# Mutating a nanobody against an ArsR-type protein from Bacillota

The target is an HTH arsR-type domain-containing protein from Bacillota, possibly just one domain of it: MSEAICDIRCFDSEKVETVQAELAAHNTFAISQLFKVLSDERRFKILYALTKQEQLCVCDLALIIGASVATTSHHLRALSKLSILTHEKVGKMVYYQLDNPVIEQLVLDAVAPEKEVVTYG

The starting nanobody (VHH) is: QVQLQESGGGLVQAGGSLRLSCAASGIIDNIRATAWYRQTPGKQRERIAIIRGKGYTVYVDSVKGRFTISRDDAKNTMYLQMNSLIPEDTAVYYCNLAMIADERPQDFWGRGTQVTVSS

Here is the predicted structure of the unmutated complex.
């Protein structure tokens, strides 16, 4: 129907402005990028491994996740550029560690809820 | 050679508080992370709190809001403040120090201290 709709407001300007102001207080692009990291199974396995072992090299992680060193290194560089991991050269090896409390907590929550839910009565 | 010694464990009533200490001795440099773990009989050791190199902390949900990890670098001592204790917190508590030593990542563990929470 093409009947006139032009005289009726379809939005609440106060609600819109309130939410827009609240959104502006956050770096929503950066937050969105963090969630994209968790959408890849191999990246999730890397992150999980680093919640279990505080320092791991590329070869450790490649074996853990069942991927080539090249594929694993690609994920590690991407995670490091997002400041999710930090790394340090120790002798001839590069070791990686978690460096993002939001991501670390999200990974811990994702694997823990069943245990906590099961134990609560 | 790094040695860790926990103290402050013991018996406490539910709702009570304890403060665990972990004193580190030896050559301490290049600390990457300090953490508290706990273990109940028949279960794997669980990391419950960690301070990472930038100083941020992460807790598992079962202790979040009740436990606080802290570190005094001048004394090479790590602490776990445990409030609002419940019987499920009964466990052996271990401190852990992850550092770089001899150009390799190394983990050091304390011997553990028993915490028992009675109902």
């Amino acid at each position: 129907m093409s009947e006139a709709i032009c005289d009726i407001r379809c939005f609440d300007s106060e609600k819109v402005e309130t939410v827009q102001a609240e959104l502006a207080a956050h770096n929503t692009f950066a937050i969105s990028q963090l969630f994209k990291v968790l959408s890849d199974e191999r990246r999730f396995k890397i992150l999980y491994a680093l919640t279990k072992q505080e320092q791991l090299c590329v070869c450790d992680l490649a074996l853990i996740i069942g991927a080539s060193v090249a594929t694993t290194s690609h994920h590690l560089r991407a995670l490091s550029k997002l400041s999710i991991l930090t790394h340090e050269k120790v002798g001839k090896m590069v070791y990686y560690q978690l460096d993002n409390p939001v991501i670390e907590q999200l990974v811990l929550d994702a694997v823990a809820p069943e245990k906590e839910v099961v134990t609560y009565g | 050679q790094v040695q860790l010694q926990e103290s402050g464990g013991g018996l406490v009533q539910a709702g009570g508080s304890l403060r665990l200490s972990c004193a580190a001795s030896g050559i301490i440099d290049n600390i990457r992370a300090t953490a508290w773990y706990r273990q109940t009989p028949g279960k794997q050791r669980e990391r419950i709190a960690i301070i990472r190199g930038k100083g941020y902390t992460v807790y598992v949900d079962s202790v979040k809001g009740r436990f606080t990890i802290s570190r005094d670098d001048a004394k090479n001592t790590m602490y776990l403040q445990m409030n609002s204790l419940i019987p499920e917190d009964t466990a052996v508590y271990y401190c852990n120090l992850a550092m770089i030593a001899d150009e390799r990542p190394q983990d050091f563990w304390g011997r553990g201290t028993q915490v028992t929470v009675s109902s």

The target site spans strands (Glu88, Val90, Tyr95, Gln97, Leu98), loops (Glu54, Gln55, Gly91, Asp99) and helical surface (Thr51, Pro101, Glu104, Gln105, Leu108, Asp109). It is acidic, with small nonpolar patches. The binder's CDR1 meets target Glu88, CDR2 lies along the stretch from Leu98 to Gln105, and CDR3 covers Gln55, Val90 and Tyr95.

None of these nanobodies has been made or assayed, so both structures and binding effects are predictions. Numbering runs sequentially along each chain rather than following an antibody scheme. Each round mutates the baseline, meaning the best design so far, and is compared with it.

## Round 1: R52I and V58R

R52I with V58R is predicted to weaken binding sharply. In CDR2, Arg52 forms salt bridges with target Glu54 and Glu104, while binder Val58 rests against target Pro101 and Glu104. Isoleucine cannot pair with acids, and arginine may crowd the valine's spot. The variant cannot be placed reliably on the target, so both explanations are inferences.

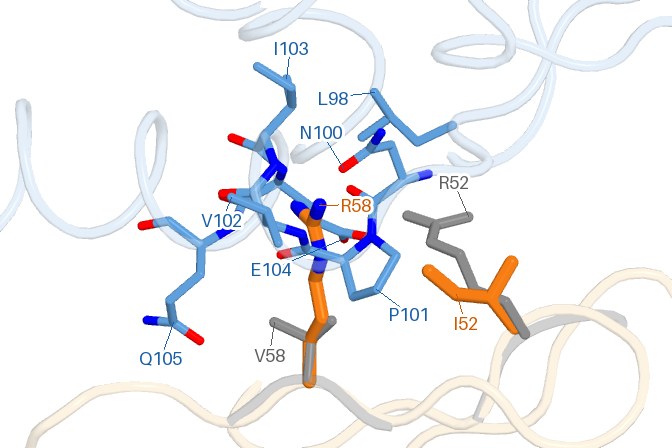
R52I and V58R overlaid on the baseline pose near target Leu98, Pro101 and Glu104, with old side chains gray, new ones orange and target residues blue. The close-ups each come from a single predicted structure, whose polar contacts are dashed; some don't hold up in repeat predictions, and the text doesn't count them.

## Round 2: V58L

V58L leaves predicted binding about the same and is not kept. Leucine covers target Pro101 and Glu104 just as valine does, so a slightly larger aliphatic group seems tolerated. Other contacts shuffle: binder Tyr56 gains a hydrogen bond to target Glu104, for example, while binder Tyr59 loses its backbone bond to target Gln105.

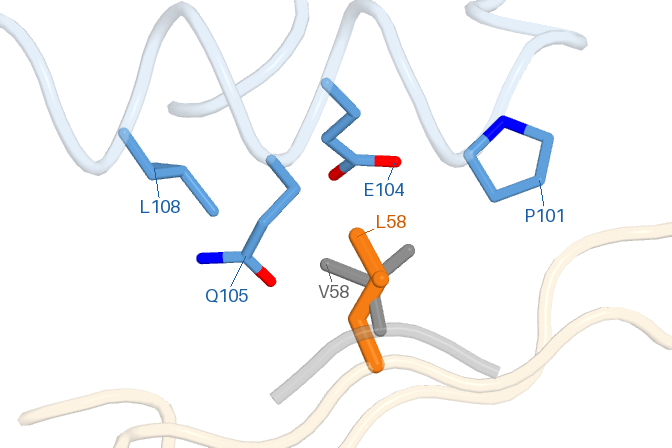
V58L beside target Pro101, Glu104, Gln105 and Leu108.

## Round 3: I100W and R104Y

Together, I100W and R104Y are predicted to weaken binding greatly. In CDR3, Ile100 sits against target Val90, which binder Arg104 only grazes. No dependable complex emerges with the two aromatics, perhaps because the loop cannot accommodate their bulk.

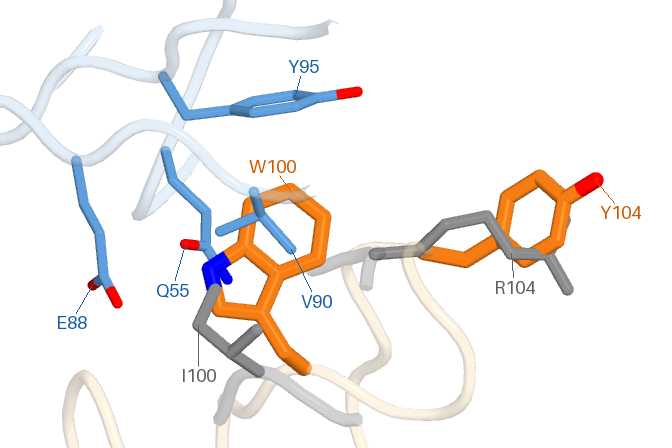
I100W and R104Y with target Gln55, Glu88, Val90 and Tyr95.

## Round 4: V58Y, Y59D, E103W and P105Y

Much weaker binding is predicted for V58Y, Y59D, E103W and P105Y combined. Large rings replace two compact binder residues: Val58, on target Pro101 and Glu104, and Pro105, on target Gln55 and Tyr95. Binder Tyr59 bonds through its backbone, and Glu103 is peripheral. Crowding is plausible, but the new binding geometry is uncertain.

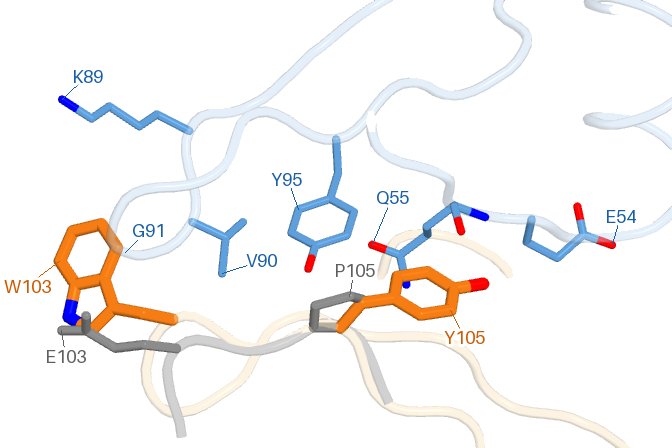
E103W and P105Y overlaid on the baseline pose near target Gln55, Val90, Gly91 and Tyr95.

## Round 5: R52A and Q106K

Pairing R52A with Q106K is predicted to weaken binding severely. Alanine has neither the charge nor the reach to bridge target Glu54 and Glu104, and the model finds no convincing fit. Binder Gln106 only brushes target Gln55, making the lost arginine the likelier cause.

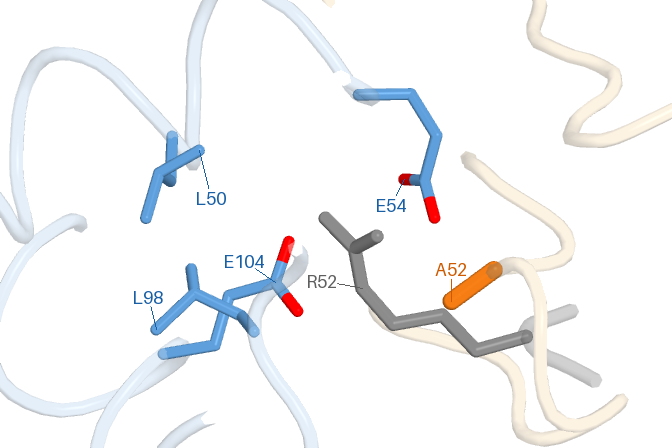
R52A among target Leu50, Glu54, Leu98 and Glu104.

## Round 6: R52S and M99G

R52S plus M99G is also expected to weaken binding heavily, leaving no trustworthy pose. Serine is polar, but probably too short to replace arginine between the target's glutamates. Binder Met99 makes only slight contact with target Gln55, though glycine could loosen CDR3.

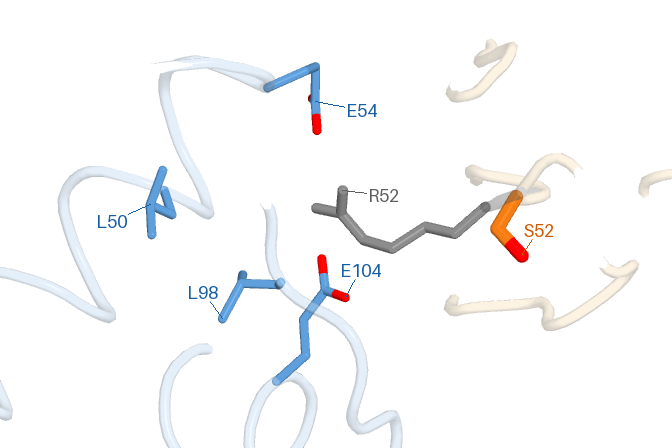
R52S superposed on the baseline pose by target Glu54, Leu98 and Glu104.

## Round 7: I50L and Y56E

With I50L and Y56E, predicted binding weakens markedly. Binder Tyr56 hydrogen bonds to the target backbone at Leu98, Asp99 and Asn100 and leans on Pro101, whereas binder Ile50 just skims target Glu54 and Glu104. Glutamate gives up the ring and its hydroxyl, but without a reliable structure the two mutations' roles stay unclear.

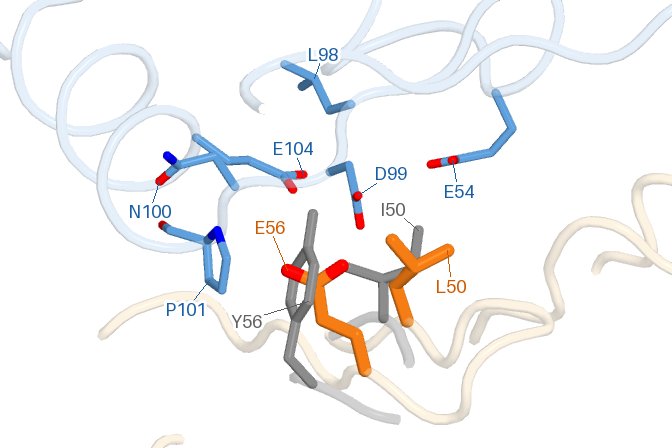
Y56E and I50L with target Glu54, Asp99, Pro101 and Glu104.

## Round 8: R32S and K54Y

R32S and K54Y are predicted to weaken binding by a wide margin. In CDR1, Arg32 pairs with target Glu88 and hydrogen bonds to Gln97; in CDR2, Lys54 pairs with target Asp99. Removing both positive charges from an acidic interface may be why no clear binding mode remains.

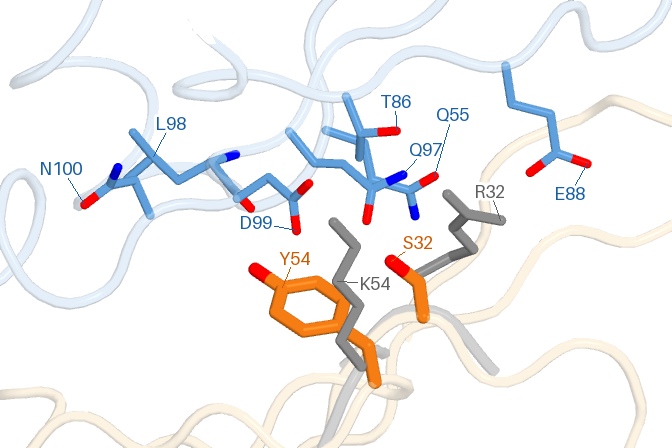
K54Y and R32S overlaid on the baseline pose near target Glu88, Gln97 and Asp99.

## Round 9: R52L and E103Q

The prediction for R52L with E103Q is far weaker binding, with no settled placement. Leucine might mimic arginine's contact with target Leu98, but it cannot supply the salt bridges. Binder Glu103 scarcely meets target Val90 and Gly91, so suspicion again falls on position 52.

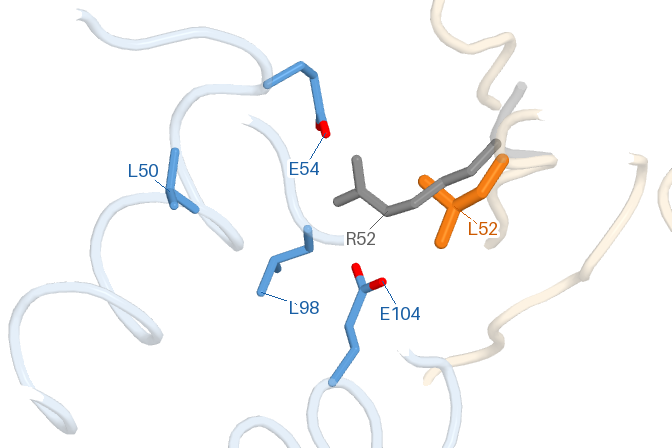
R52L superposed on the baseline pose beside target Glu54, Leu98 and Glu104.

## Round 10: Y56R

Y56R alone is predicted to weaken binding drastically. It removes the tyrosine lying along target Leu98 to Pro101, and where the arginine would sit is unresolved. An acidic target does not welcome positive charge everywhere: one possibility is repulsion from the binder's own Arg52 and Lys54.

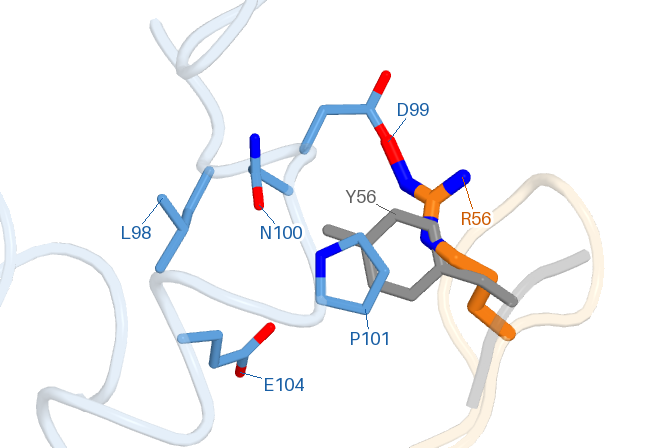
Y56R near target Leu98, Asp99, Asn100 and Pro101.

## Round 11: R104K

R104K makes essentially no difference to predicted binding, so the starting design remains the baseline. Lysine keeps the charge and, like arginine, only grazes target Val90 from the edge of the interface.

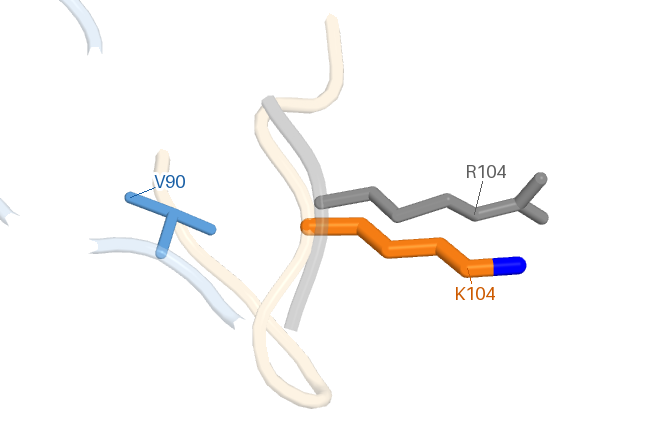
R104K next to target Val90.

## Round 12: R52H and R104I

Combining R52H and R104I is predicted to weaken binding substantially, and the complex is poorly defined. Histidine is shorter than arginine and mostly neutral, so it probably cannot hold target Glu54 and Glu104. Binder position 104 has little contact to lose, although isoleucine could affect the loop.

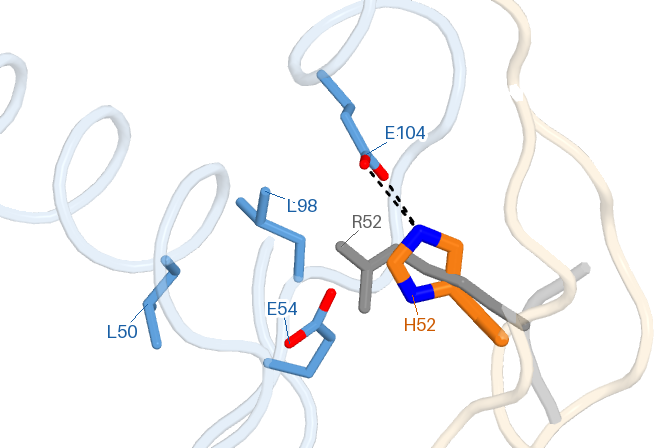
R52H with target Leu50, Glu54, Leu98 and Glu104.

## Round 13: Y56F, E103N, R104G and P105I

Y56F, E103N, R104G and P105I together bring a steep predicted loss of binding. Phenylalanine lacks tyrosine's hydrogen-bonding hydroxyl. Meanwhile, adding glycine and removing proline may loosen CDR3 where it meets target Gln55 and Tyr95. With no credible pose, the blame cannot be assigned.

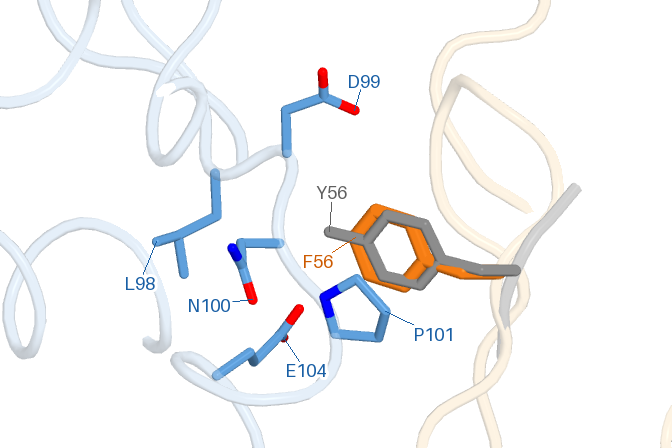
Y56F beside target Leu98, Asp99, Asn100 and Pro101.

## Round 14: R32K and E103N

R32K with E103N is predicted to strengthen binding, and both enter the baseline. Binder Lys32 keeps the salt bridge to target Glu88 and the contact with Gln55, but lets go of Gln97. Binder Asn103 still only brushes target Val90 and Gly91.

Elsewhere, binder Asn30 and Tyr56 gain hydrogen bonds to target Glu88 and Glu104 respectively, while binder Tyr37 loses one to target Glu54. The smaller lysine may leave room for Asn30, and shedding a negative charge may suit this acidic surface, but neither mutation is tried alone.

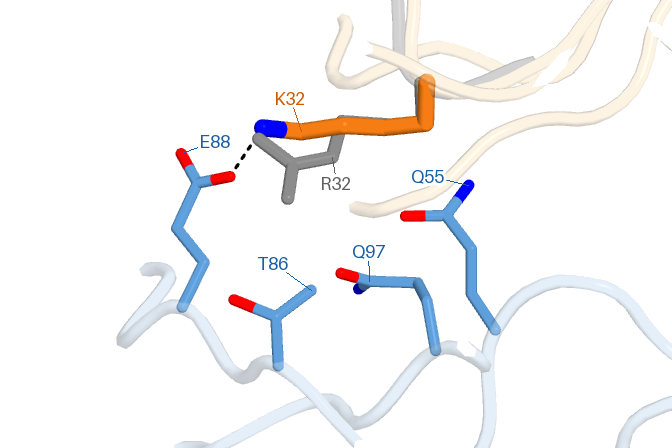
R32K with target Gln55, Thr86, Glu88 and Gln97.

## Round 15: T34M, G53A, I100L and D107N

Stronger binding is predicted for T34M, G53A, I100L and D107N, and all four are carried forward. Where binder Ile100 rests only on target Val90, Leu100 also reaches target Gln55, Glu88 and Tyr95. Leucine branches farther from the backbone, which may fit this patch better.

Binder positions 34 and 53 make no steady target contact before or after, and position 107 shifts its glancing touch from target Gln53 to Gln55 while losing its charge. Leucine offers the most visible explanation, but the gain belongs to the set.

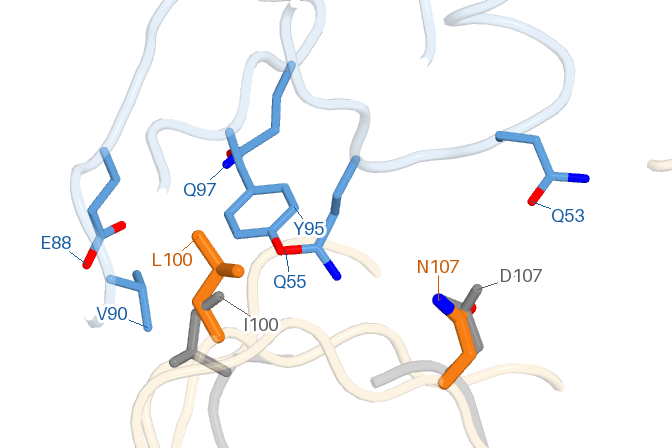
I100L and D107N with target Gln53, Gln55, Glu88, Val90 and Tyr95.

## Round 16: I50Y, R52N, K54Y and N107L

I50Y, R52N, K54Y and N107L are predicted to weaken binding greatly, with no reliable docking. Neutral side chains cannot keep the salt bridges from binder Arg52 to target Glu104 and from binder Lys54 to target Asp99. Tyrosine may also crowd target Glu54, where binder Ile50 rests; binder Asn107 has little contact to give up.

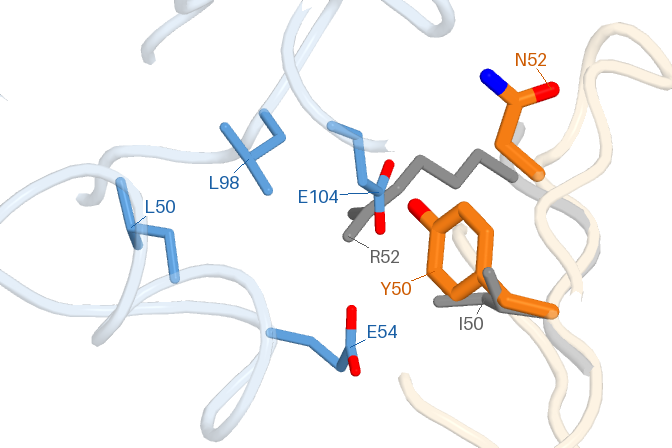
R52N and I50Y overlaid on the baseline pose near target Glu54, Leu98 and Glu104.

## Round 17: Y56D

Y56D is predicted to strengthen binding and joins the baseline. Binder Asp56 stays against target Pro101, but loses tyrosine's hydrogen bonds to target Glu104 and the Leu98 and Asn100 backbone. It also sits near the like charge of target Asp99, so the contacts do not explain the gain. The similar Y56E is an imperfect comparison, since it comes with I50L on a different baseline.

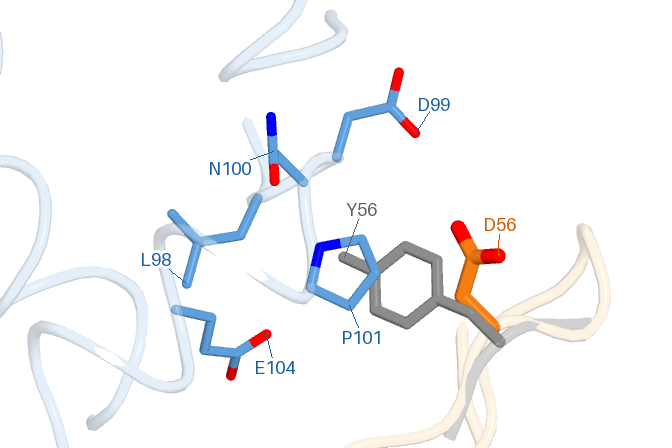
Y56D near target Leu98, Asp99, Pro101 and Glu104.

## The resulting design

The best design carries R32K, T34M, G53A, Y56D, I100L, E103N and D107N: QVQLQESGGGLVQAGGSLRLSCAASGIIDNIKAMAWYRQTPGKQRERIAIIRAKGDTVYVDSVKGRFTISRDDAKNTMYLQMNSLIPEDTAVYYCNLAMLADNRPQNFWGRGTQVTVSS

It is predicted to bind far more strongly than the start, though the modelled interface is only moderately certain.

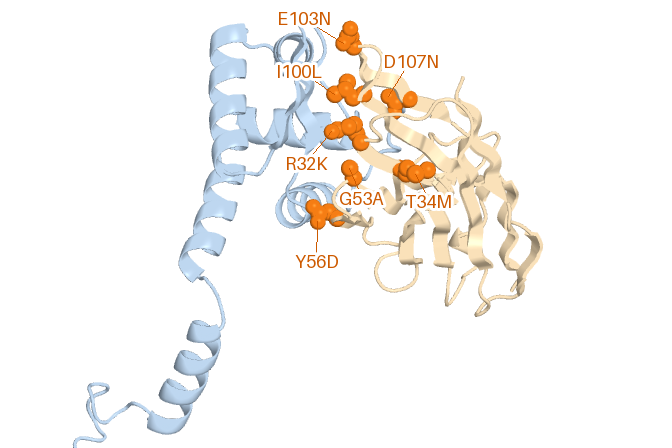
The final complex, with the target pale blue, the binder pale orange and side chains that differ from the start as orange spheres.

## What this target wants from a binder

The predictions favor well-placed positive charges: binder Lys32 against target Glu88, Lys54 against Asp99, framework Arg47 against Glu104, and Arg52 between Glu54 and Glu104. Every variant lacking Arg52 fares far worse, although each carries other mutations too.

For packing, they favor modest nonpolar side chains: valine or leucine at binder position 58 over target Pro101, leucine at 100 over Val90 and Tyr95, and proline at 105 against Gln55 and Tyr95. Neutral asparagines at binder positions 103 and 107 accompany gains. At 56, aspartate is preferred to tyrosine in the final background, for unclear reasons.

The predictions argue against arginine at binder position 56 and, from combined mutations only, against stripping the salt-bridging charges or putting bulky aromatics at the compact packing positions.